# Editing a helical minibinder against dual specificity protein phosphatase 23

The starting design is an 85-residue minibinder that lays its first and third helices against dual specificity protein phosphatase 23 from Ovalentaria. Together they cover a largely hydrophobic helix near the target's C-terminus and a neighboring loop.

Target sequence: MASFAPHNFSWVEPGKLAGLAMPRIPCEYRYMVDNGIKHLVCLCERKPPNHDSCPELELHHIKIADFTPPSSNQIDRFLSIVEEANSKGEGVAVHCMHGHGRTGTMLACYLVKTRKISGIDAINEIRRLRQGFVHQVGQVQLALLCQWAEVLVMLEEV

Starting design: MSKKERERKKQKKLRKLQREIAKPKKMIRMIFKALQKKANGEDDADSEMMRKLSKKTREELEEMLAKYWRQAVKLDQEDIRVAKE

The two are predicted to dock like this:
Amino acid sequence: MASFAPHNFSWVEPGKLAGLAMPRIPCEYRYMVDNGIKHLVCLCERKPPNHDSCPELELHHIKIADFTPPSSNQIDRFLSIVEEANSKGEGVAVHCMHGHGRTGTMLACYLVKTRKISGIDAINEIRRLRQGFVHQVGQVQLALLCQWAEVLVMLEEV
Amino acid sequence: MSKKERERKKQKKLRKLQREIAKPKKMIRMIFKALQKKANGEDDADSEMMRKLSKKTREELEEMLAKYWRQAVKLDQEDIRVAKE
Repeated sequence: MASFAPHNFSWVEPGKLAGLAMPRIPCEYRYMVDNGIKHLVCLCERKPPNHDSCPELELHHIKIADFTPPSSNQIDRFLSIVEEANSKGEGVAVHCMHGHGRTGTMLACYLVKTRKISGIDAINEIRRLRQGFVHQVGQVQLALLCQWAEVLVMLEEV
Repeated sequence: MSKKERERKKQKKLRKLQREIAKPKKMIRMIFKALQKKANGEDDADSEMMRKLSKKTREELEEMLAKYWRQAVKLDQEDIRVAKE
């Protein structure tokens, strides 16, 4: 069966963590499984359509209201899912509606924690890896994401 | 409306949006500082607003953060839209 990538799909750490826009059809879920992803983290109010079409892919629902940042509890849960999956050699994908703001914050926290880099360096790496991130996330939101990602990782480590 | 007049009106809108964004941005920055101080066990405050924030729980501060973040991001998105006109 043919598969193809979900919209806005990209790895921030190959084999470990990817971001995407909301997947919608079975072949997008198949693509993720075919590329080593066993866990999908949904940040949307509603679960993505057809998520049950691919039972090998475990769905984790961490709802974040639109236009709001992740809470410290939500980040703790997200990073735990990624760490546990990666310890088993399994990849994780995370999505919101468009794969920008909420997804970007989660990816930034991962990079700050795992690479021991600043929030600004994490955001710059996401900007390099994800087309459209700069155009969809304004300069104010980018600055807030940088700062919040550092605060969130600090809180998680306490 | 002339091209010059449209551009002046656009720039006026953009300046207004930047002024409106300033308040929630300042609140968010203070909330970040309050959360960091609470995590580090610090109880010093250099302003009355910081003193008020220091008395809130982590959960209350994060609820406030979500409120001001929503305000700031909505204004930022409008700024992007106007800039593209």

On helix 1, the binder's Ile21, Lys25, Ile28, Phe32, Leu35 and Gln36 follow the target from Val140 to Met154. On helix 3, Trp69 nestles between the target's loop and helix, flanked by hydrogen bonds from Glu62 and Asp76.

All structures and outcomes here come from computational predictions, not measurements. Each variant is compared with the working design, the best one so far.

## p.Leu35Phe/p.Glu62Gln/p.Asp76Ser

Predicted binding by this variant trails far behind that of the starting design, and no reliable complex emerges. The binder's Leu35 originally touches the target's Trp148, while Glu62 hydrogen-bonds to target Ser72 and Asp76 to the backbone of target Gln141. Losing both carboxylates may weaken these anchors, though the bulkier phenylalanine could also be responsible.

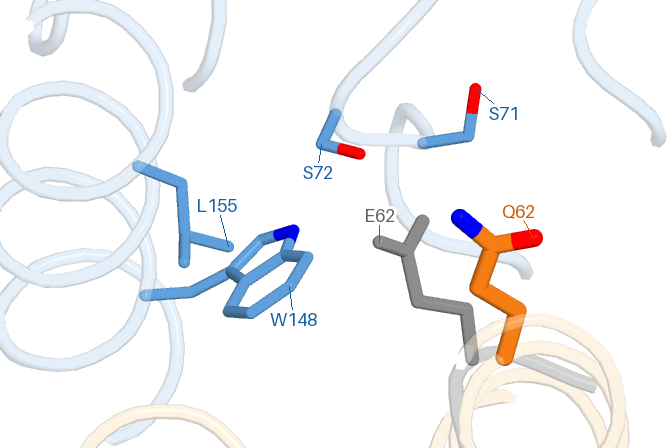
The p.Glu62Gln edit laid onto the earlier pose near target Ser71, Ser72 and Trp148, with the old side chain gray, the new one orange and target residues blue. Only one of the repeated predictions is pictured each time, with dashes for its possible hydrogen bonds; the text counts only contacts that most of the models share.

## p.Lys25Pro/p.Glu62Asn/p.Arg70Lys

In summary, the prediction is a large setback, with no dependable placement for the binder. Proline may distort helix 1 where Lys25 meets the target's Val140, and asparagine may be too short to reach the target's Ser72. Lysine is a milder replacement for Arg70, which lies against target Phe67.

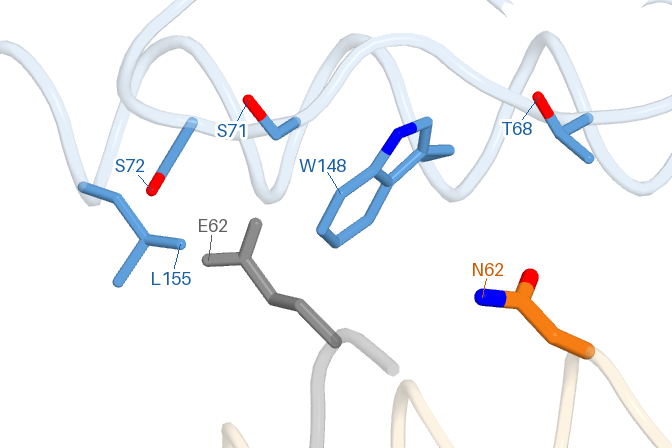
The p.Glu62Asn edit laid onto the earlier pose, beside target Ser71, Ser72 and Trp148.

## p.Ile28Leu/p.Phe32Gln/p.Leu65Ala

Relative to the working design, these edits are predicted to strongly disfavor complex formation. The pose becomes uncertain. Originally, the binder's Ile28 touches target Leu144, Phe32 covers Gln147, Trp148 and Val151, and Leu65 meets Pro69 and Trp148. Making one side chain polar and trimming another probably strips hydrophobic cover from the target's tryptophan.

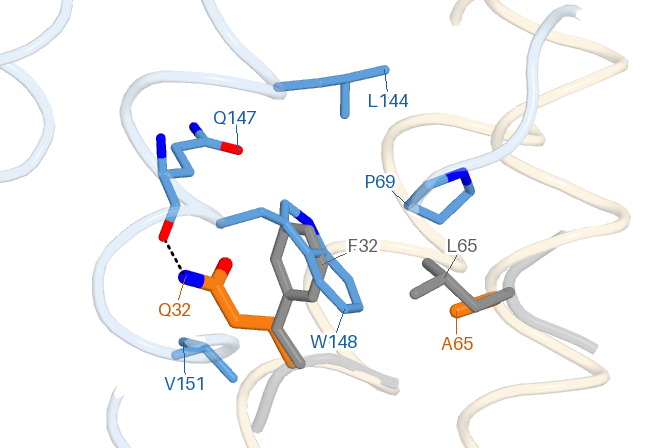
The p.Phe32Gln/p.Leu65Ala edits around target Pro69, Trp148 and Val151.

## p.Arg29Gln/p.Gln36Arg/p.Asn40Arg

The predicted consequence is strengthened binding, and this variant becomes the working design. The binder's Gln29 brushes target Leu144 and Gln147, where Arg29 had no consistent contact. Arg36 keeps glutamine's contacts with target Val151 and Met154, and Arg40, like the asparagine before it, only grazes Met154.

The binder's unedited Ala39 now also rests on that methionine. Helix 1 may sit more snugly, but these modest shifts do not single out a cause.

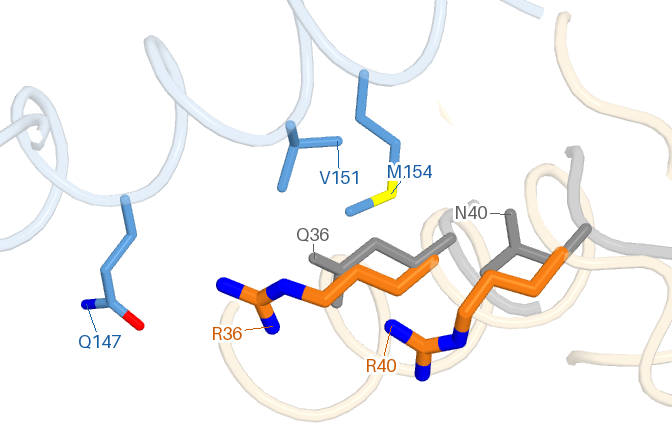
The p.Gln36Arg/p.Asn40Arg edits beside target Gln147, Val151 and Met154.

## p.Trp69Leu/p.Lys84His

This variant is expected to bind far less tightly than the working design, and it finds no convincing pose. The binder's Trp69 spans the target's Thr68, Pro69, Leu144, Leu145 and Trp148, a space leucine is probably too small to fill. Lys84 has no lasting target contact, making the tryptophan edit the likelier cause.

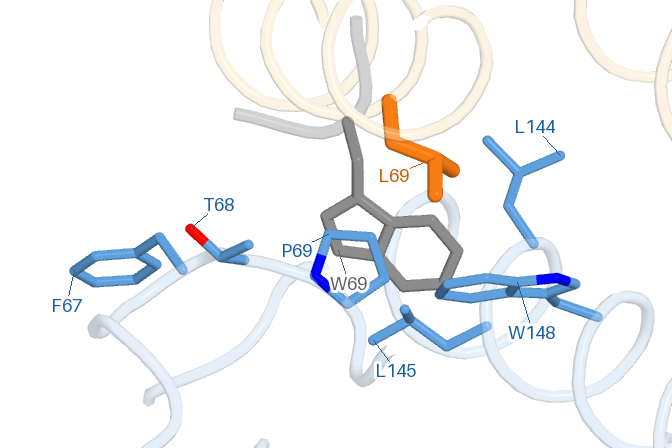
The p.Trp69Leu edit among target Thr68, Pro69, Leu144, Leu145 and Trp148.

## p.Ala72Val/p.Asp76Glu

Modelled binding by this variant surpasses that of the working design, so both edits are carried forward. The binder's Ala72 only skimmed target Leu144, whereas the larger Val72 settles against target Val140. Glu76 keeps aspartate's contacts and extends its backbone hydrogen bonding from target Gln141 to Gln139 and Val140 as well.

These target residues begin a helix, where exposed backbone NH groups welcome a negative charge. Glutamate's extra methylene plausibly positions its carboxylate to cap that end, although valine may share the credit.

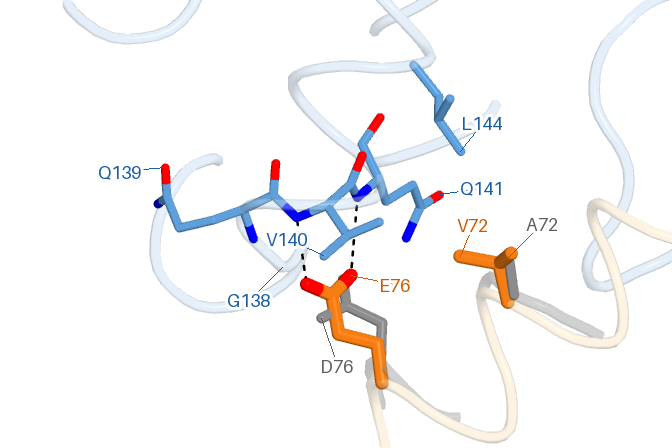
The p.Ala72Val/p.Asp76Glu edits beside target Gly138, Gln139, Val140 and Gln141.

## p.Ile21His/p.Leu35Gln

The predicted result is a major setback. The binder's His21 still touches target Val140, but Gln35 trades leucine's contacts with target Trp148 and Val151 for Val151 and Leu155. Binder Val72 also gains target Leu144. Both edits put polar groups against hydrophobic surface, which, along with the lost tryptophan contact, may explain the drop.

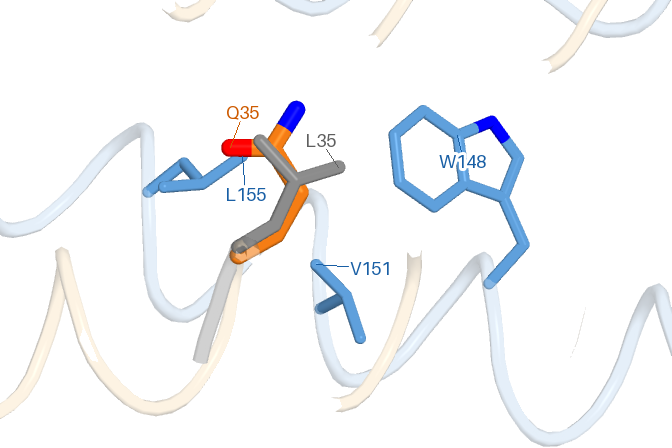
The p.Leu35Gln edit near target Trp148, Val151 and Leu155.

## p.Ala39Met/p.Arg70Lys/p.Glu76Asn

In the prediction, these edits heavily disfavor complex formation relative to the working design. The binder's Met39 reaches beyond target Met154 to Leu155 and Val158, and Lys70 stays on target Phe67. However, Asn76 retains only target Gly138, losing the backbone hydrogen bonds, and binder Val72 leaves target Val140. A shorter, neutral amide appears to be a poor helix cap here.

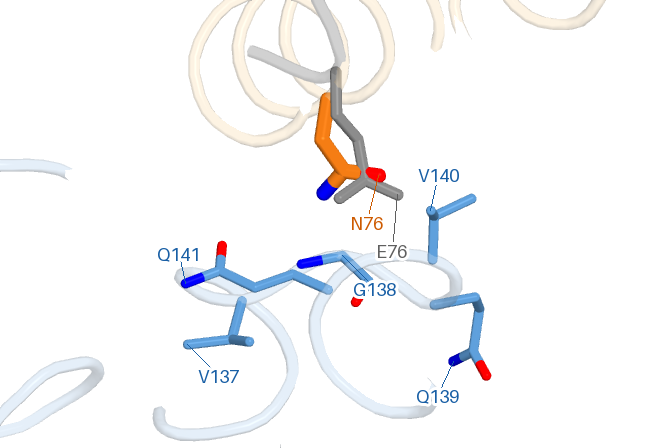
The p.Glu76Asn edit beside the target stretch from Val137 to Gln141.

## p.Arg36His/p.Trp69Phe/p.Gln77Leu

The computed consequence is greatly weakened binding, with the binder's position unresolved. Its Arg36 had lain against target Val151 and Met154, while Gln77 only brushed target Phe67. Phenylalanine keeps position 69 aromatic but, like leucine, is smaller than tryptophan. This suggests that size matters there, though the other edits may contribute.

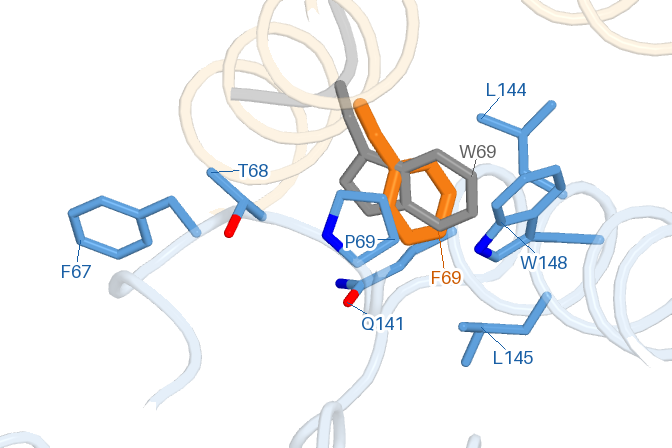
The p.Trp69Phe edit laid onto the earlier pose, among target Pro69, Leu144, Leu145 and Trp148.

## p.Glu62Asp/p.Glu76Asn

This variant may well bind much less tightly than the working design, according to a prediction that yields no trustworthy pose. Both polar anchors are shortened. The binder's Asp62 keeps its charge but may fall short of target Ser72. Since the earlier variant with Asn76 still held a pose, reach probably matters at position 62 too.

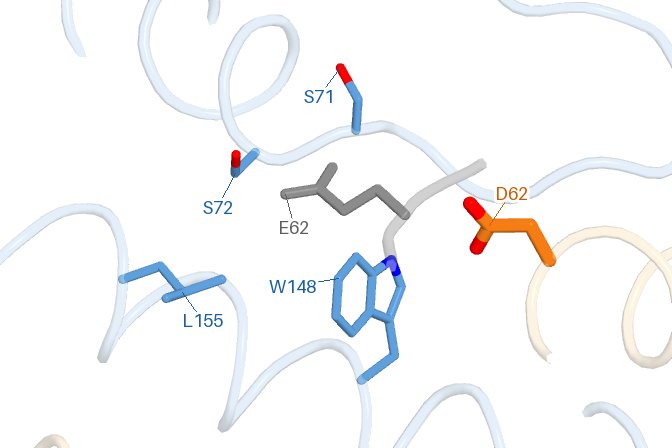
The p.Glu62Asp edit laid onto the earlier pose, near target Ser71, Ser72 and Trp148.

## p.Arg40Met/p.Ala66Thr

Predicted binding by this variant resembles that of the working design, which stays unchanged. The binder's Met40 grazes target Met154 as arginine did, and Thr66 keeps alanine's contact with target Thr68. Binder Val72 picks up target Leu144 without evident benefit. Both edited positions seem peripheral enough to accept different chemistry.

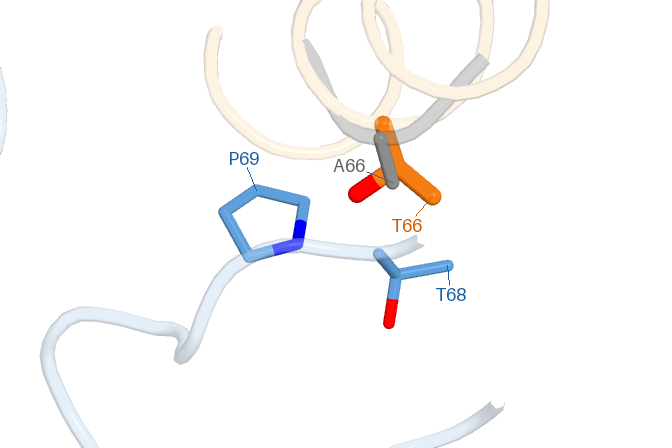
The p.Ala66Thr edit beside target Thr68 and Pro69.

## p.Glu76Asp/p.Ile80Pro

The modelled outcome is a severe setback, with no well-defined complex. Restoring the binder's Asp76 presumably gives up glutamate's reach, but earlier designs docked with aspartate there. Ile80 makes only glancing contact with target Gly138, so the larger problem may be proline disrupting helix 3 just a turn from the anchor.

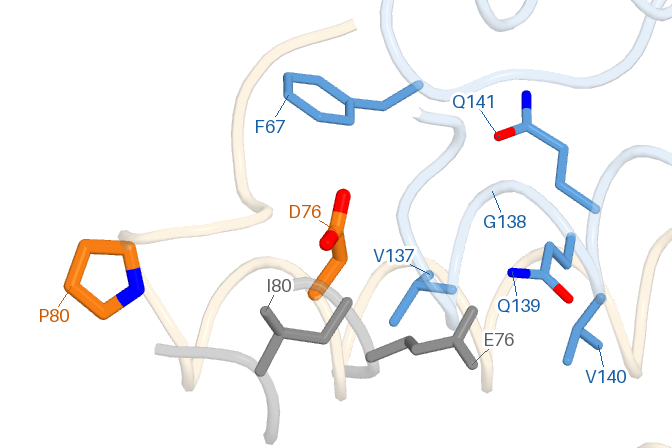
The p.Glu76Asp/p.Ile80Pro edits near target Phe67, Gly138, Val140 and Gln141.

## p.Ala66Lys/p.Lys74Arg

These edits seem to leave predicted complex formation about where the working design has it, and neither is kept. The binder's Lys66 still meets target Thr68, while Arg74 touches target Phe67 more lightly than lysine did. Binder Arg70 gains target Thr68 and Val72 gains target Leu144. Position 66 again looks tolerant, perhaps because longer side chains can extend into solvent.

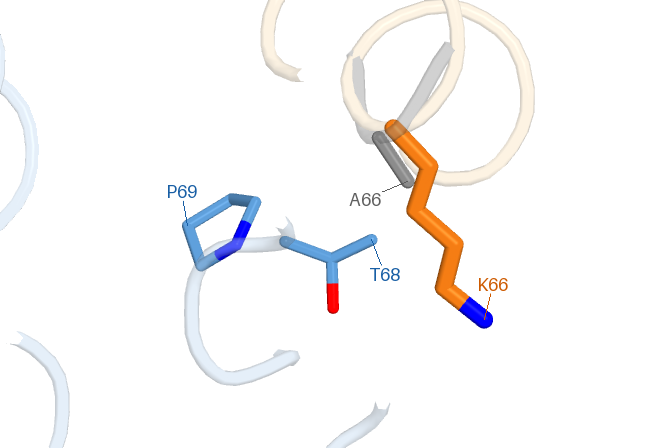
The p.Ala66Lys edit next to target Thr68 and Pro69.

## p.Glu62Tyr/p.Glu76Met

The expected consequence is sharply weakened binding, and no credible pose remains. Tyrosine may be too bulky for the binder's Glu62 site beside target Ser71, Ser72 and Trp148. Methionine has roughly the reach of Glu76 but is a poor hydrogen-bond partner for the target's backbone. Either change could account for the loss.

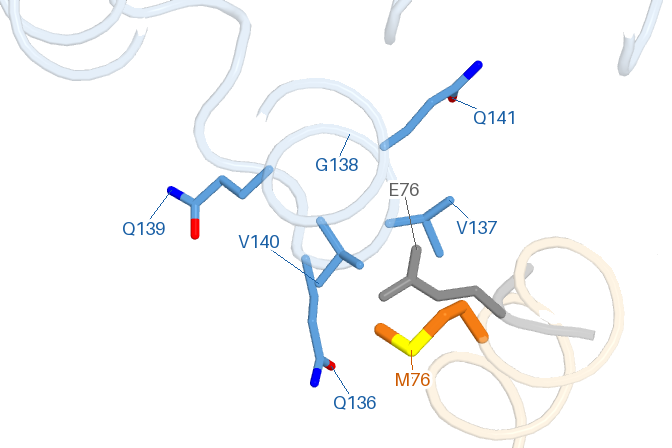
The p.Glu76Met edit beside target Gly138, Gln139, Val140 and Gln141.

## p.Leu35Phe/p.Ile80Asn

This variant is predicted to bind far less tightly than the working design, and its placement is unreliable. The binder's Leu35 fits against target Trp148 and Val151, where a rigid ring may crowd the interface. Both variants carrying Phe35 lose their pose, though replacing the peripheral Ile80 with asparagine could also destabilize helix 3.

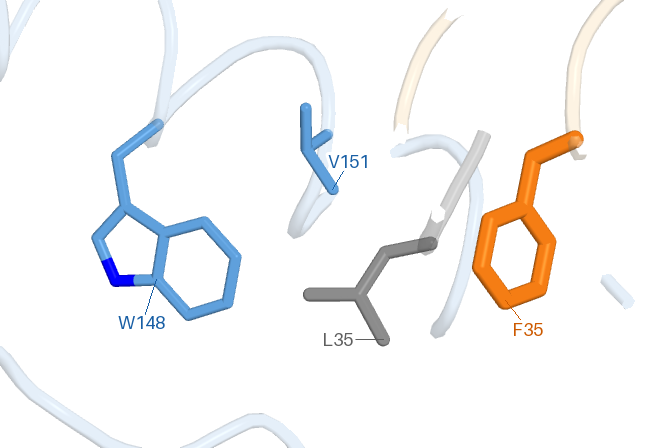
The p.Leu35Phe edit laid onto the earlier pose, beside target Trp148 and Val151.

## p.Ala39Leu/p.Val72Thr/p.Glu76Gln

Computed binding by this variant falls well below that of the working design. The binder's Leu39 adds target Leu155 and Val158, while Thr72 shifts from target Val140 to Leu144. Gln76 matches glutamate's length but keeps its backbone hydrogen bonding only with target Gln141, suggesting that charge matters too.

Elsewhere, binder Lys25, Phe32 and Glu62 lose close packing with target Val140, Val151 and Ser72, respectively. The larger residue at position 39 might be nudging the binder out of place.

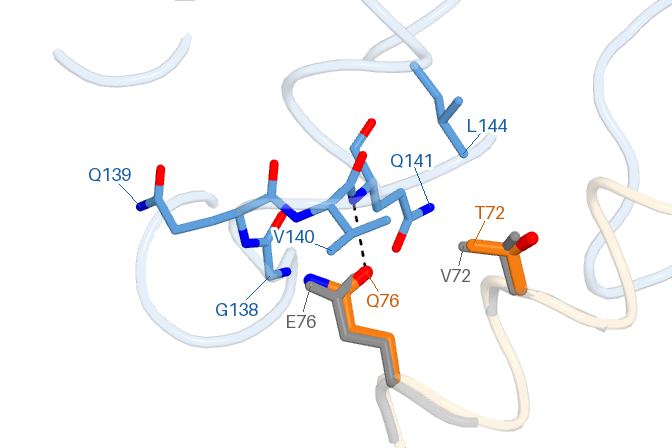
The p.Val72Thr/p.Glu76Gln edits near target Gln139, Val140, Gln141 and Leu144.

## The final design and what the target wants

The best design overall carries p.Arg29Gln/p.Gln36Arg/p.Asn40Arg/p.Ala72Val/p.Asp76Glu. It is predicted to bind better than the starting design, with a confidently modelled interface.

Final design: MSKKERERKKQKKLRKLQREIAKPKKMIQMIFKALRKKARGEDDADSEMMRKLSKKTREELEEMLAKYWRQVVKLEQEDIRVAKE

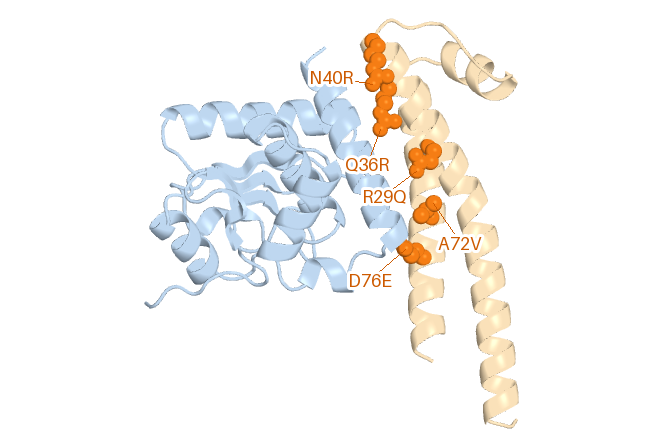
The whole final complex, with the target pale blue, the binder pale orange and side chains that differ from the start as orange spheres.

Because every variant combines edits, preferences at single positions remain inferences. The predictions favor a hydrophobic center around the target's Leu144, Trp148 and Val151, supplied by the binder's Trp69, Phe32, Leu35, Leu65 and Ile28. The binder's Ile21 and Val72 extend that cover to target Val140.

They also favor a glutamate on either side of this center: binder Glu62 for the target's Ser72, and Glu76 for the backbone from Gln139 to Gln141. Both length and charge appear useful. Binder positions 40 and 66 accept varied side chains, and position 74 takes lysine or arginine.

The changes to avoid, on these predictions, are shrinking Trp69, making the hydrophobic face polar, enlarging Leu35, replacing either glutamate anchor and putting proline in the contacting helices. Extra bulk at binder position 39 adds contacts but appears only in variants with much weaker predicted binding.